Nanobody mutations against the ribosome-associated translation inhibitor RaiA

Target sequence: MKVIELIGFDDFEVETIEDVKRKMMPLADKYSKIFGTENIQSFRLAIETFKKDGGKDTHELTMSINTTKGDFRVKKQGWELLDLVDEVESVMERQIREKKERELKQREGRNA

Starting nanobody, numbered sequentially along the chain: EVQLVESGGGLVQAGGSLRLSCVASGIIDPDSSMAWYRQPPGNERDWVATIYRDILMYADSVKGRFTVSRDNAKNTLYLQMNSLEPEDTATYYCWDSSSRIWGQGTLVTVSS

Predicted structure:
Amino acid sequence: MKVIELIGFDDFEVETIEDVKRKMMPLADKYSKIFGTENIQSFRLAIETFKKDGGKDTHELTMSINTTKGDFRVKKQGWELLDLVDEVESVMERQIREKKERELKQREGRNA
Amino acid sequence: EVQLVESGGGLVQAGGSLRLSCVASGIIDPDSSMAWYRQPPGNERDWVATIYRDILMYADSVKGRFTVSRDNAKNTLYLQMNSLEPEDTATYYCWDSSSRIWGQGTLVTVSS
Repeated sequence: MKVIELIGFDDFEVETIEDVKRKMMPLADKYSKIFGTENIQSFRLAIETFKKDGGKDTHELTMSINTTKGDFRVKKQGWELLDLVDEVESVMERQIREKKERELKQREGRNA
Repeated sequence: EVQLVESGGGLVQAGGSLRLSCVASGIIDPDSSMAWYRQPPGNERDWVATIYRDILMYADSVKGRFTVSRDNAKNTLYLQMNSLEPEDTATYYCWDSSSRIWGQGTLVTVSS
């Protein structure tokens, strides 16, 4: 089983939580394929909301993937939660890709 | 037509355990996500846990204490609740995302 933890979402409406879950479900499959399900120790999405006088709330969204082969963490701030989910995922994917490319170059240098 | 019927609620002492069941009657899309929500007395309905295929999602407040599971052959969704606290007192509802229907709920009361 692939486990995703959502942290700090207790005060959001049903529709918002369901939309976040819809974005997160395919990511669980994606990262399980990349790392192997048994190698993922945790997959977390955490939110902190900052209240503003007379204005829009600001959110800080943190996506964390802890694996037996390394840890990844991306943090973004903004006003639109669903856009933030897309932003942190995009950065996460780039960080994972860049780490794998570095590891491949290191292996090729040792074996070549 | 689909109906969801929850059962297994009752009165339990803090630190105790309960197992909730949600039996679906009619045709449920086996690829639908299903969830548990709860409504504490006088409060809004809060998300608890979701299962979709082999993906499990949990609210932070129940992580490590509650386990969601599903038996597709029996059209039944389960919630195993351990280490119950008075703040877990609520009416628990089953939700099916594809049909967008709720069950009628089962009351859980946790006494100190």

All structures and binding effects described here, however plausible, are computed predictions rather than measurements.

1. What does D54->E do in the nanobody's CDR2? Predicted affinity decreases. The original aspartate lies against target M1 and K2, making both a backbone hydrogen bond and a salt bridge with K2. Glutamate keeps the charge and adds one methylene, but the variant cannot be placed reliably on the target, so its contacts are unknown. The starting design remains the reference.

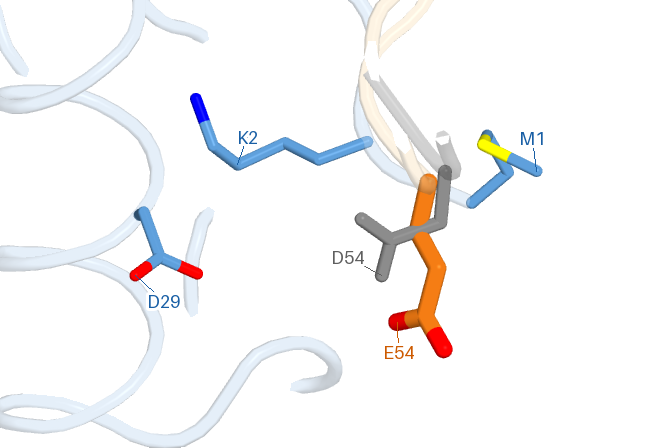
Binder D54->E beside target M1, K2 and D29, with the old side chain in gray, the new one in orange and target residues in blue. These views use one predicted model apiece and draw its polar contacts as dashes; some don't hold up in repeat predictions, and the text doesn't count them.

2. How does A59->P, further along CDR2, fare? It outperforms the reference in silico by a wide margin. Alanine and proline both merely graze target L6 and D10, so contacts do not explain the gain. Proline restricts the backbone and may steady its binder neighbours Y58 and D60, which hydrogen-bond to the target's N-terminal strand. This variant becomes the reference.

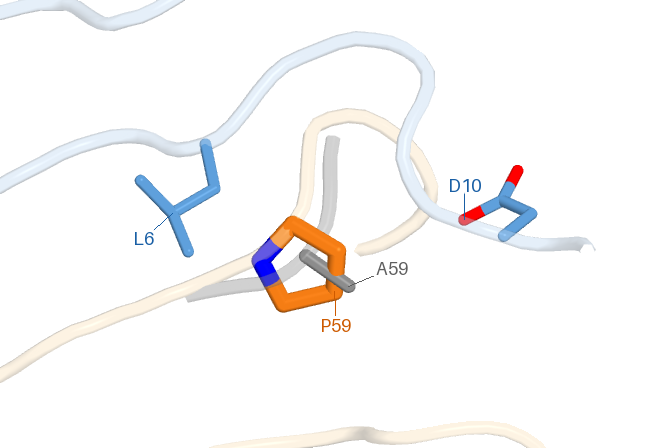
Binder A59->P with target L6 and D10.

3. What follows from S33->T in CDR1? Predicted binding is weaker. Serine only brushes E18 and M25 on the target helix, whereas threonine rests against M25. The added contact brings no benefit, perhaps because a larger side chain fits this spot less comfortably. Serine stays.

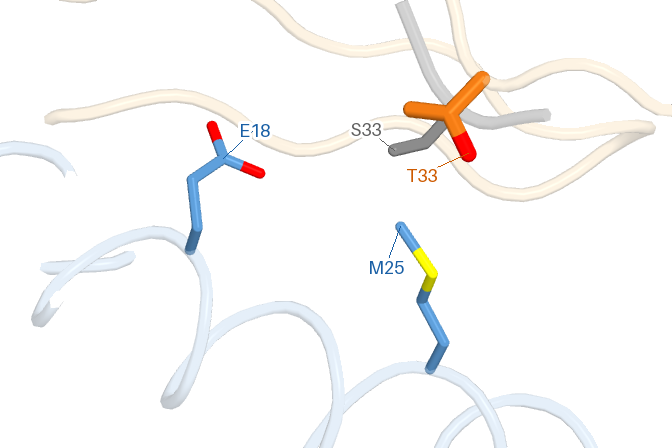
Binder S33->T with target E18 and M25.

4. And I28->T/M57->F/P59->A, spanning CDR1 and CDR2? The variant is a much poorer predicted binder and is set aside. Binder position 28 has no lasting target contact either way. M57 nestles among target I4, K21 and M25, and phenylalanine reaches L6 and M24 as well. However, the return to A59 undoes the large gain of round 2, which could account for the loss and leaves the effect of phenylalanine unresolved.

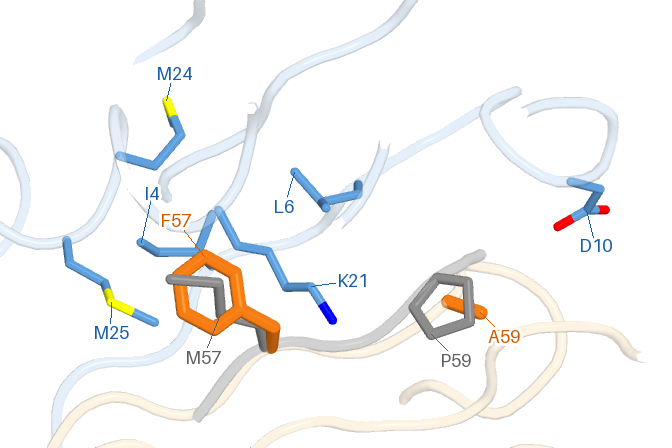
Binder M57->F/P59->A with target I4, L6, D10, K21, M24 and M25.

5. What happens with a positive charge in CDR1, through S33->K? Predicted affinity decreases sharply. Where serine hardly meets the target, lysine forms a salt bridge with E18 and leans on M25. Elsewhere, binder W102 loses contact with target V14. Together with the threonine result, this suggests that extra bulk here disturbs the fit, even when the charge is complementary. The reference is unchanged.

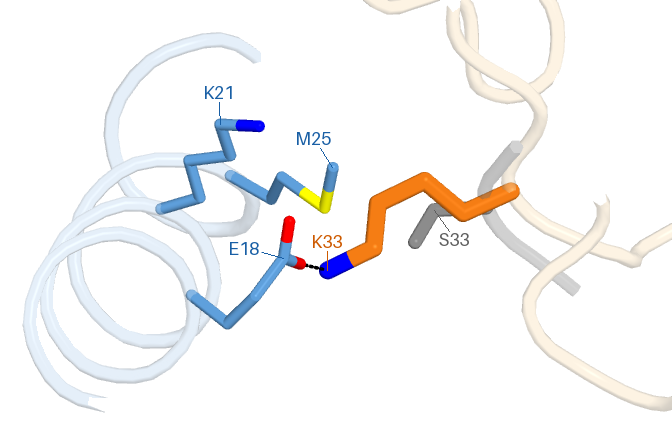
Binder S33->K with target E18, K21 and M25.

6. How does CDR2 respond to D54->W? This variant badly underperforms in silico. Tryptophan keeps the backbone bond to target K2 and spreads across M1, K2, D29 and S32, also removing an acid from the vicinity of target D29. But the K2 salt bridge is gone, and neighbouring binder I55 loses its contacts with K2 and M25. The ring seems to gain surface at its neighbour's expense, and D54 is retained.

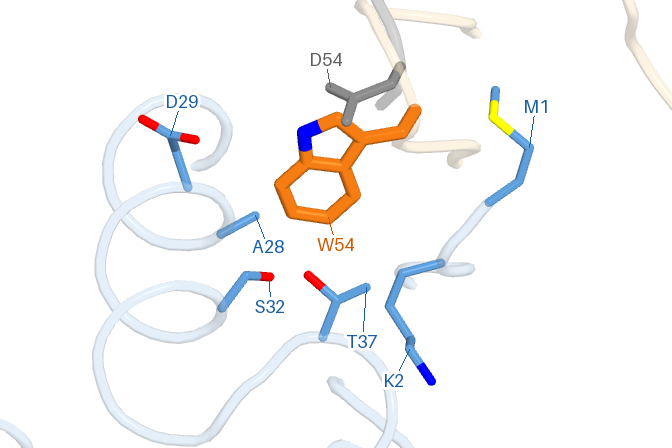
Binder D54->W with target M1, K2, A28, D29, S32 and T37.

7. What about D54->L/L56->N/Y58->F, all in CDR2? Predicted binding is far weaker. In the reference, these residues pair with the target strand through backbone hydrogen bonds to K2, I4 and L6. In the variant, L54 and F58 scarcely reach the target, and N56 keeps only the bond to K2. Binder D60 also lets go of target L6 and I7, and binder W47 of I17. The pairing largely comes apart, though no single mutation can be blamed, and none is kept.

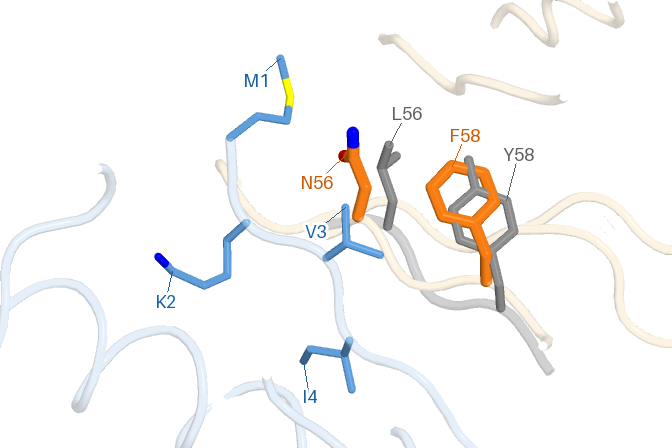
Binder L56->N/Y58->F with target M1, K2, V3 and I4.

8. What is the effect of Y58->H on its own? Predicted affinity decreases greatly. Histidine preserves the backbone bonds to target I4 and L6, but lies against E5 rather than V3, and binder D54 loses contact with target M1. Backbone pairing alone appears insufficient: tyrosine's larger ring probably covers the nonpolar V3 better. Y58 remains.

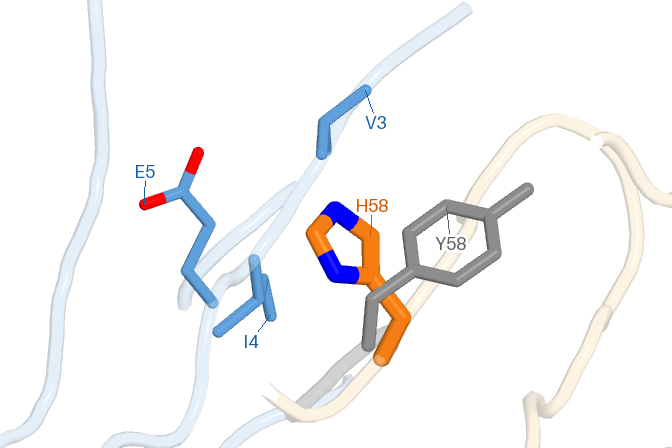
Binder Y58->H with target V3, I4 and E5.

9. Where does I55->Y/M57->K/W95->R lead, changing CDR2 and CDR3 together? It yields a far poorer predicted binder, with no dependable docked arrangement. In the reference, I55 and M57 cover a mostly nonpolar patch including target I4, M25 and A28, while W95 rests on E18. A bulky ring could crowd that patch, and lysine would bring positive charge near target K21, but the three effects cannot be separated. All are discarded.

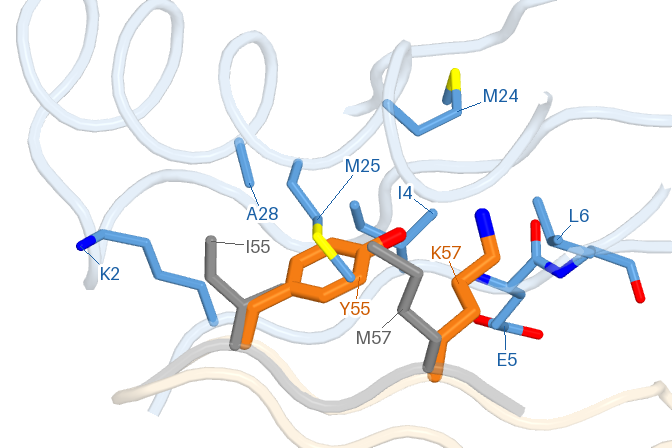
Binder M57->K/I55->Y, laid onto the earlier design's pose, with target K2, I4, E5, L6, M24, M25 and A28.

10. How does A35->I in CDR1 compare with the reference? It underperforms heavily in silico and is not kept. Alanine sits at the margin of contact with target E18 and K21, while the isoleucine variant has no trustworthy pose. A bulky, branched hydrocarbon is plausibly a poor match for a small space beside two charged residues.

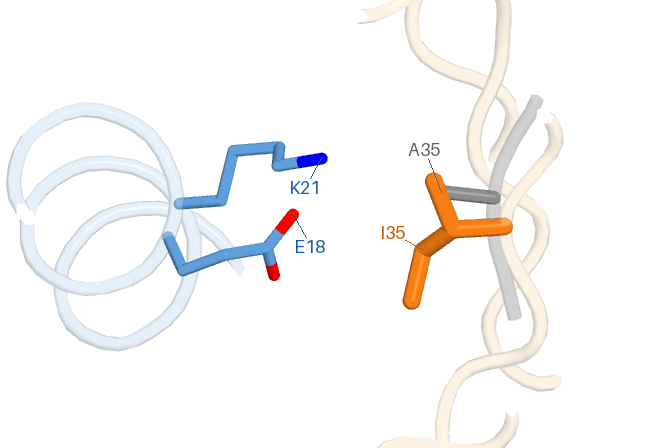
Binder A35->I with target E18 and K21.

11. And A35->S at the same site? Predicted affinity increases. Serine turns alanine's glancing contact into a hydrogen bond with target K21, which already has one with binder T50. The hydroxyl probably helps by giving the lysine another polar partner while adding very little volume. The new reference carries S35 along with P59.

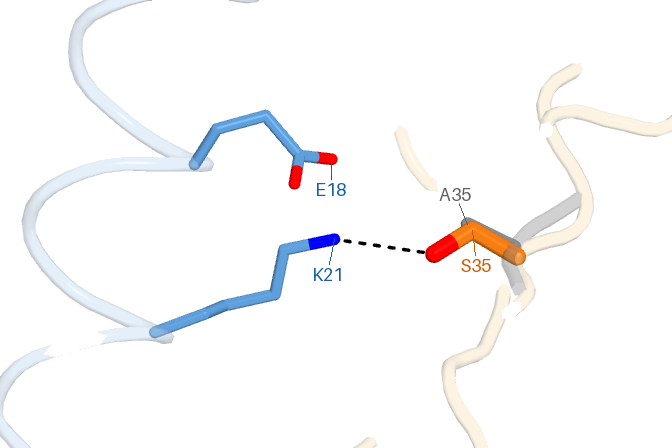
Binder A35->S with target E18 and K21.

12. What does S35->D make of this position? The result is a poorer predicted binder. Aspartate replaces the hydrogen bond to target K21 with a salt bridge, but also puts negative charge close to target E18. Repulsion and the cost of shielding a charge from water may outweigh the attraction. Neutral serine, which can sit beside either charge, is kept.

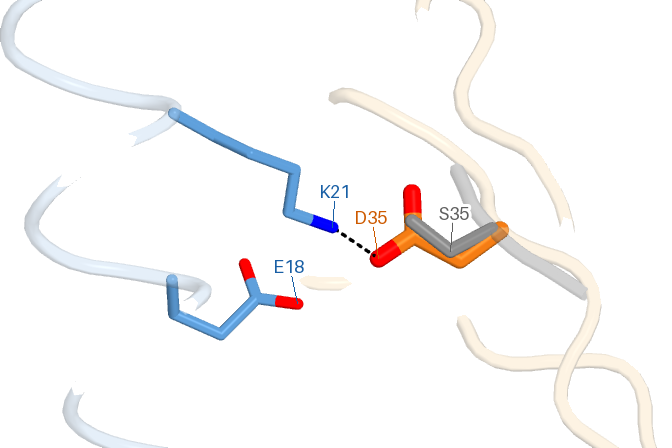
Binder S35->D with target E18 and K21.

13. Does I51->S in CDR2 matter? Predicted binding is essentially unchanged. Isoleucine only skims target M1, and serine makes no persistent contact. Binder L56 loses its contact with target V3 without an evident penalty. Position 51 seems to contribute little directly, and the reference keeps I51.

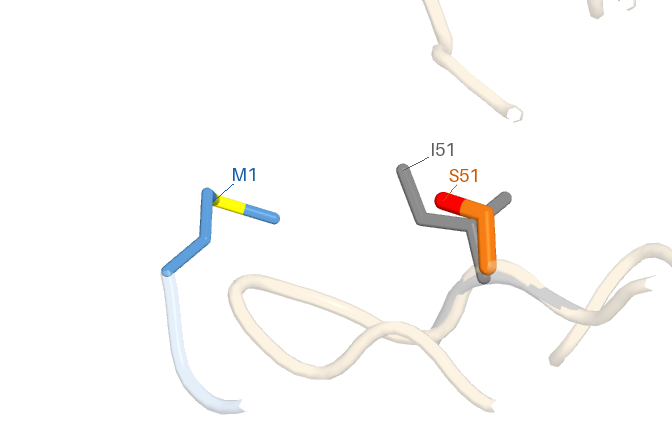
Binder I51->S with target M1.

14. What comes of Y52->S, next door? It performs on a par with the reference in silico. Serine still touches target M25, as tyrosine does. Elsewhere, binder W95 settles against target E18, while binder R100 comes near the like-charged target R22. The aromatic ring appears dispensable, but removing it offers no advantage, so Y52 stays.

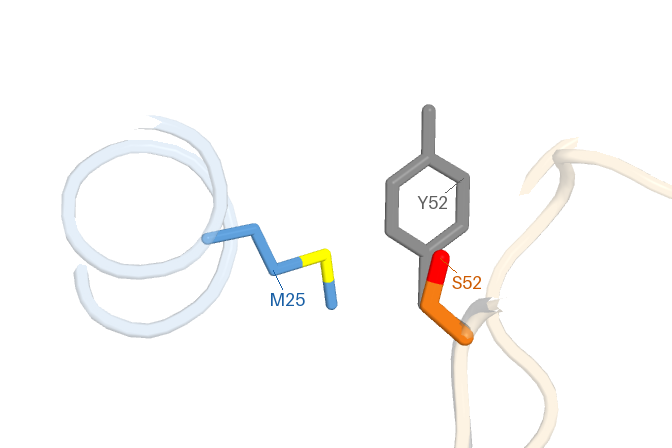
Binder Y52->S with target M25.

15. How about I51->S/S97->D/R100->K, reaching from CDR2 into CDR3? Predicted affinity holds about level. S51 behaves as in round 13. Whereas S97 barely reaches target E18, D97 sits near that acid and forms a salt bridge with target R22. K100 also approaches R22, where R100 has no stable contact. Attraction and repulsion may roughly cancel, and the reference stands.

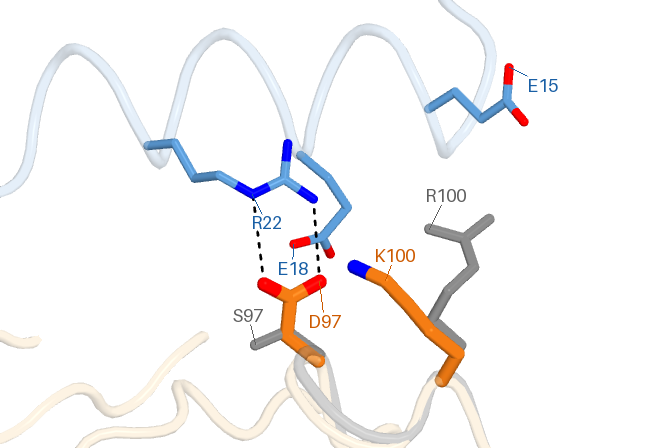
Binder S97->D/R100->K with target E15, E18 and R22.

16. What does D54->E do now that P59 and S35 are present? Predicted binding is much weaker. Glutamate keeps the contact with target M1 and the backbone bond to K2, but loses both the packing against K2 and the salt bridge. Binder M57 gains a contact with target M24, evidently without compensating. Length seems to matter here as well as charge, and aspartate stays.

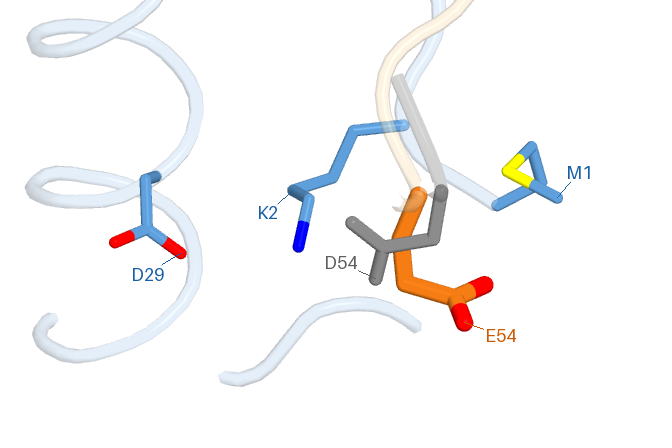
Binder D54->E with target M1, K2 and D29.

17. What results from I28->T/Y52->S/S97->D, one mutation in each CDR? The variant is about as good a predicted binder as the reference. T28 stays clear of the target, S52 still meets M25, and D97 lies near E18, this time without bridging to R22. Binder R53 gains a salt bridge with target D29 and binder W95 a contact with E18, while binder R100 nears target R22. These shifts bring no net benefit, and none of the mutations is adopted.

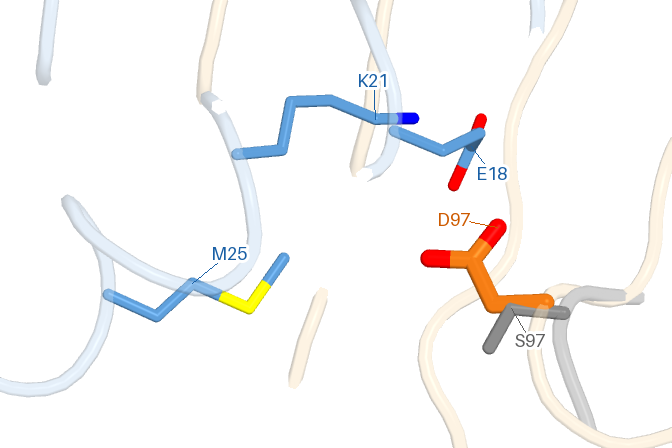
Binder S97->D with target E18, K21 and M25.

18. How does R53->L/D54->E/P59->F in CDR2 turn out? It falls far short of the reference in silico and is dropped. Binder position 53 only grazes target M1 either way, and E54 retains the K2 salt bridge but not the packing against K2. F59 lies against target D10, while binder D60 loses its backbone bond to L6, consistent with proline supporting the strand pairing. Since D54->E alone is also costly, the loss cannot be pinned on F59.

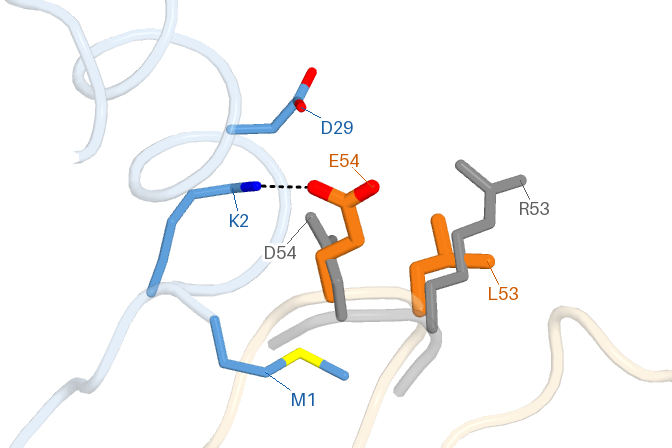
Binder D54->E/R53->L with target M1, K2 and D29.

19. What happens with M34->R/W95->Y/S97->R, across CDR1 and CDR3? Predicted affinity increases. Binder position 34 remains out of steady contact. W95 and S97 only brush target E18 in the reference, whereas Y95 and R97 both press against it, and R97 forms salt bridges with E18 and D19 despite the nearby target R22. Matching this acidic patch is a plausible reason for the gain, although no mutation is tested alone. All three are carried forward.

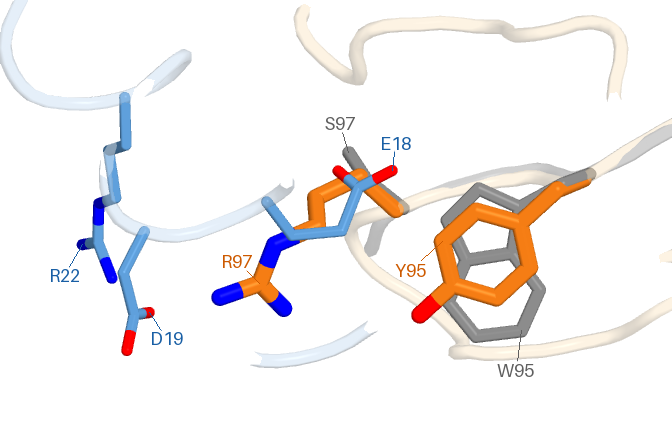
Binder S97->R/W95->Y with target E18, D19 and R22.

The design from round 19 is the best overall. It carries M34->R/A35->S/A59->P/W95->Y/S97->R and is a far better predicted binder than the starting nanobody, with a confidently modelled interface.

Final sequence: EVQLVESGGGLVQAGGSLRLSCVASGIIDPDSSRSWYRQPPGNERDWVATIYRDILMYPDSVKGRFTVSRDNAKNTLYLQMNSLEPEDTATYYCYDRSSRIWGQGTLVTVSS

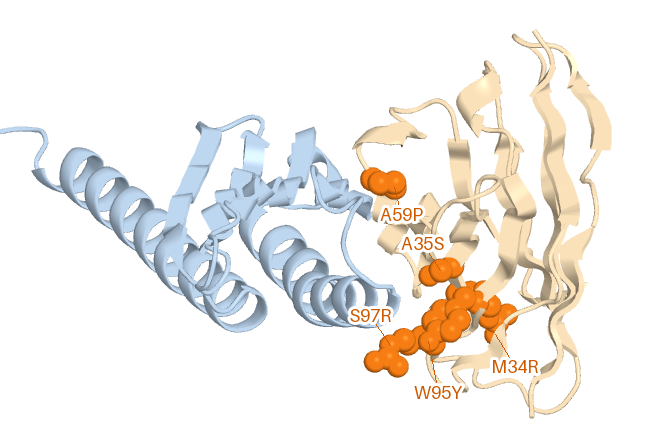
The whole final complex, with the target in pale blue, the binder in pale orange and side chains that differ from the start as orange spheres.

So what does RaiA want from a binder? The predictions favor a CDR2 that runs alongside the target's N-terminal strand, with binder D54, L56, Y58 and D60 making backbone hydrogen bonds to K2, I4 and L6. They favor a short acid at binder position 54 for target K2, tyrosine at 58 over target V3, and proline at 59. Nonpolar binder I55 and M57 bridge the strand and helix around target I4 and M25, while framework W47 covers target L6, I17 and K21. None of those three is changed alone, so their individual importance is inferred from contacts.

Along the target helix, the predictions favor small, neutral hydrogen-bonding partners for K21, supplied by binder S35 and T50. Binder Y37 hydrogen-bonds to target E18 and joins binder W102 against V14. Y95 and R97 suit the acidic patch at target E18 and D19, with the caveat that they arrive together with R34. Binder positions 51 and 52 each tolerate serine.

The modelled results argue against enlarging binder position 33, placing a bulky or acidic side chain at 35, lengthening or replacing D54, and putting histidine at 58. An extra contact or salt bridge is no guarantee of stronger predicted binding, particularly when it sits beside a like charge or costs another residue its hold on the target.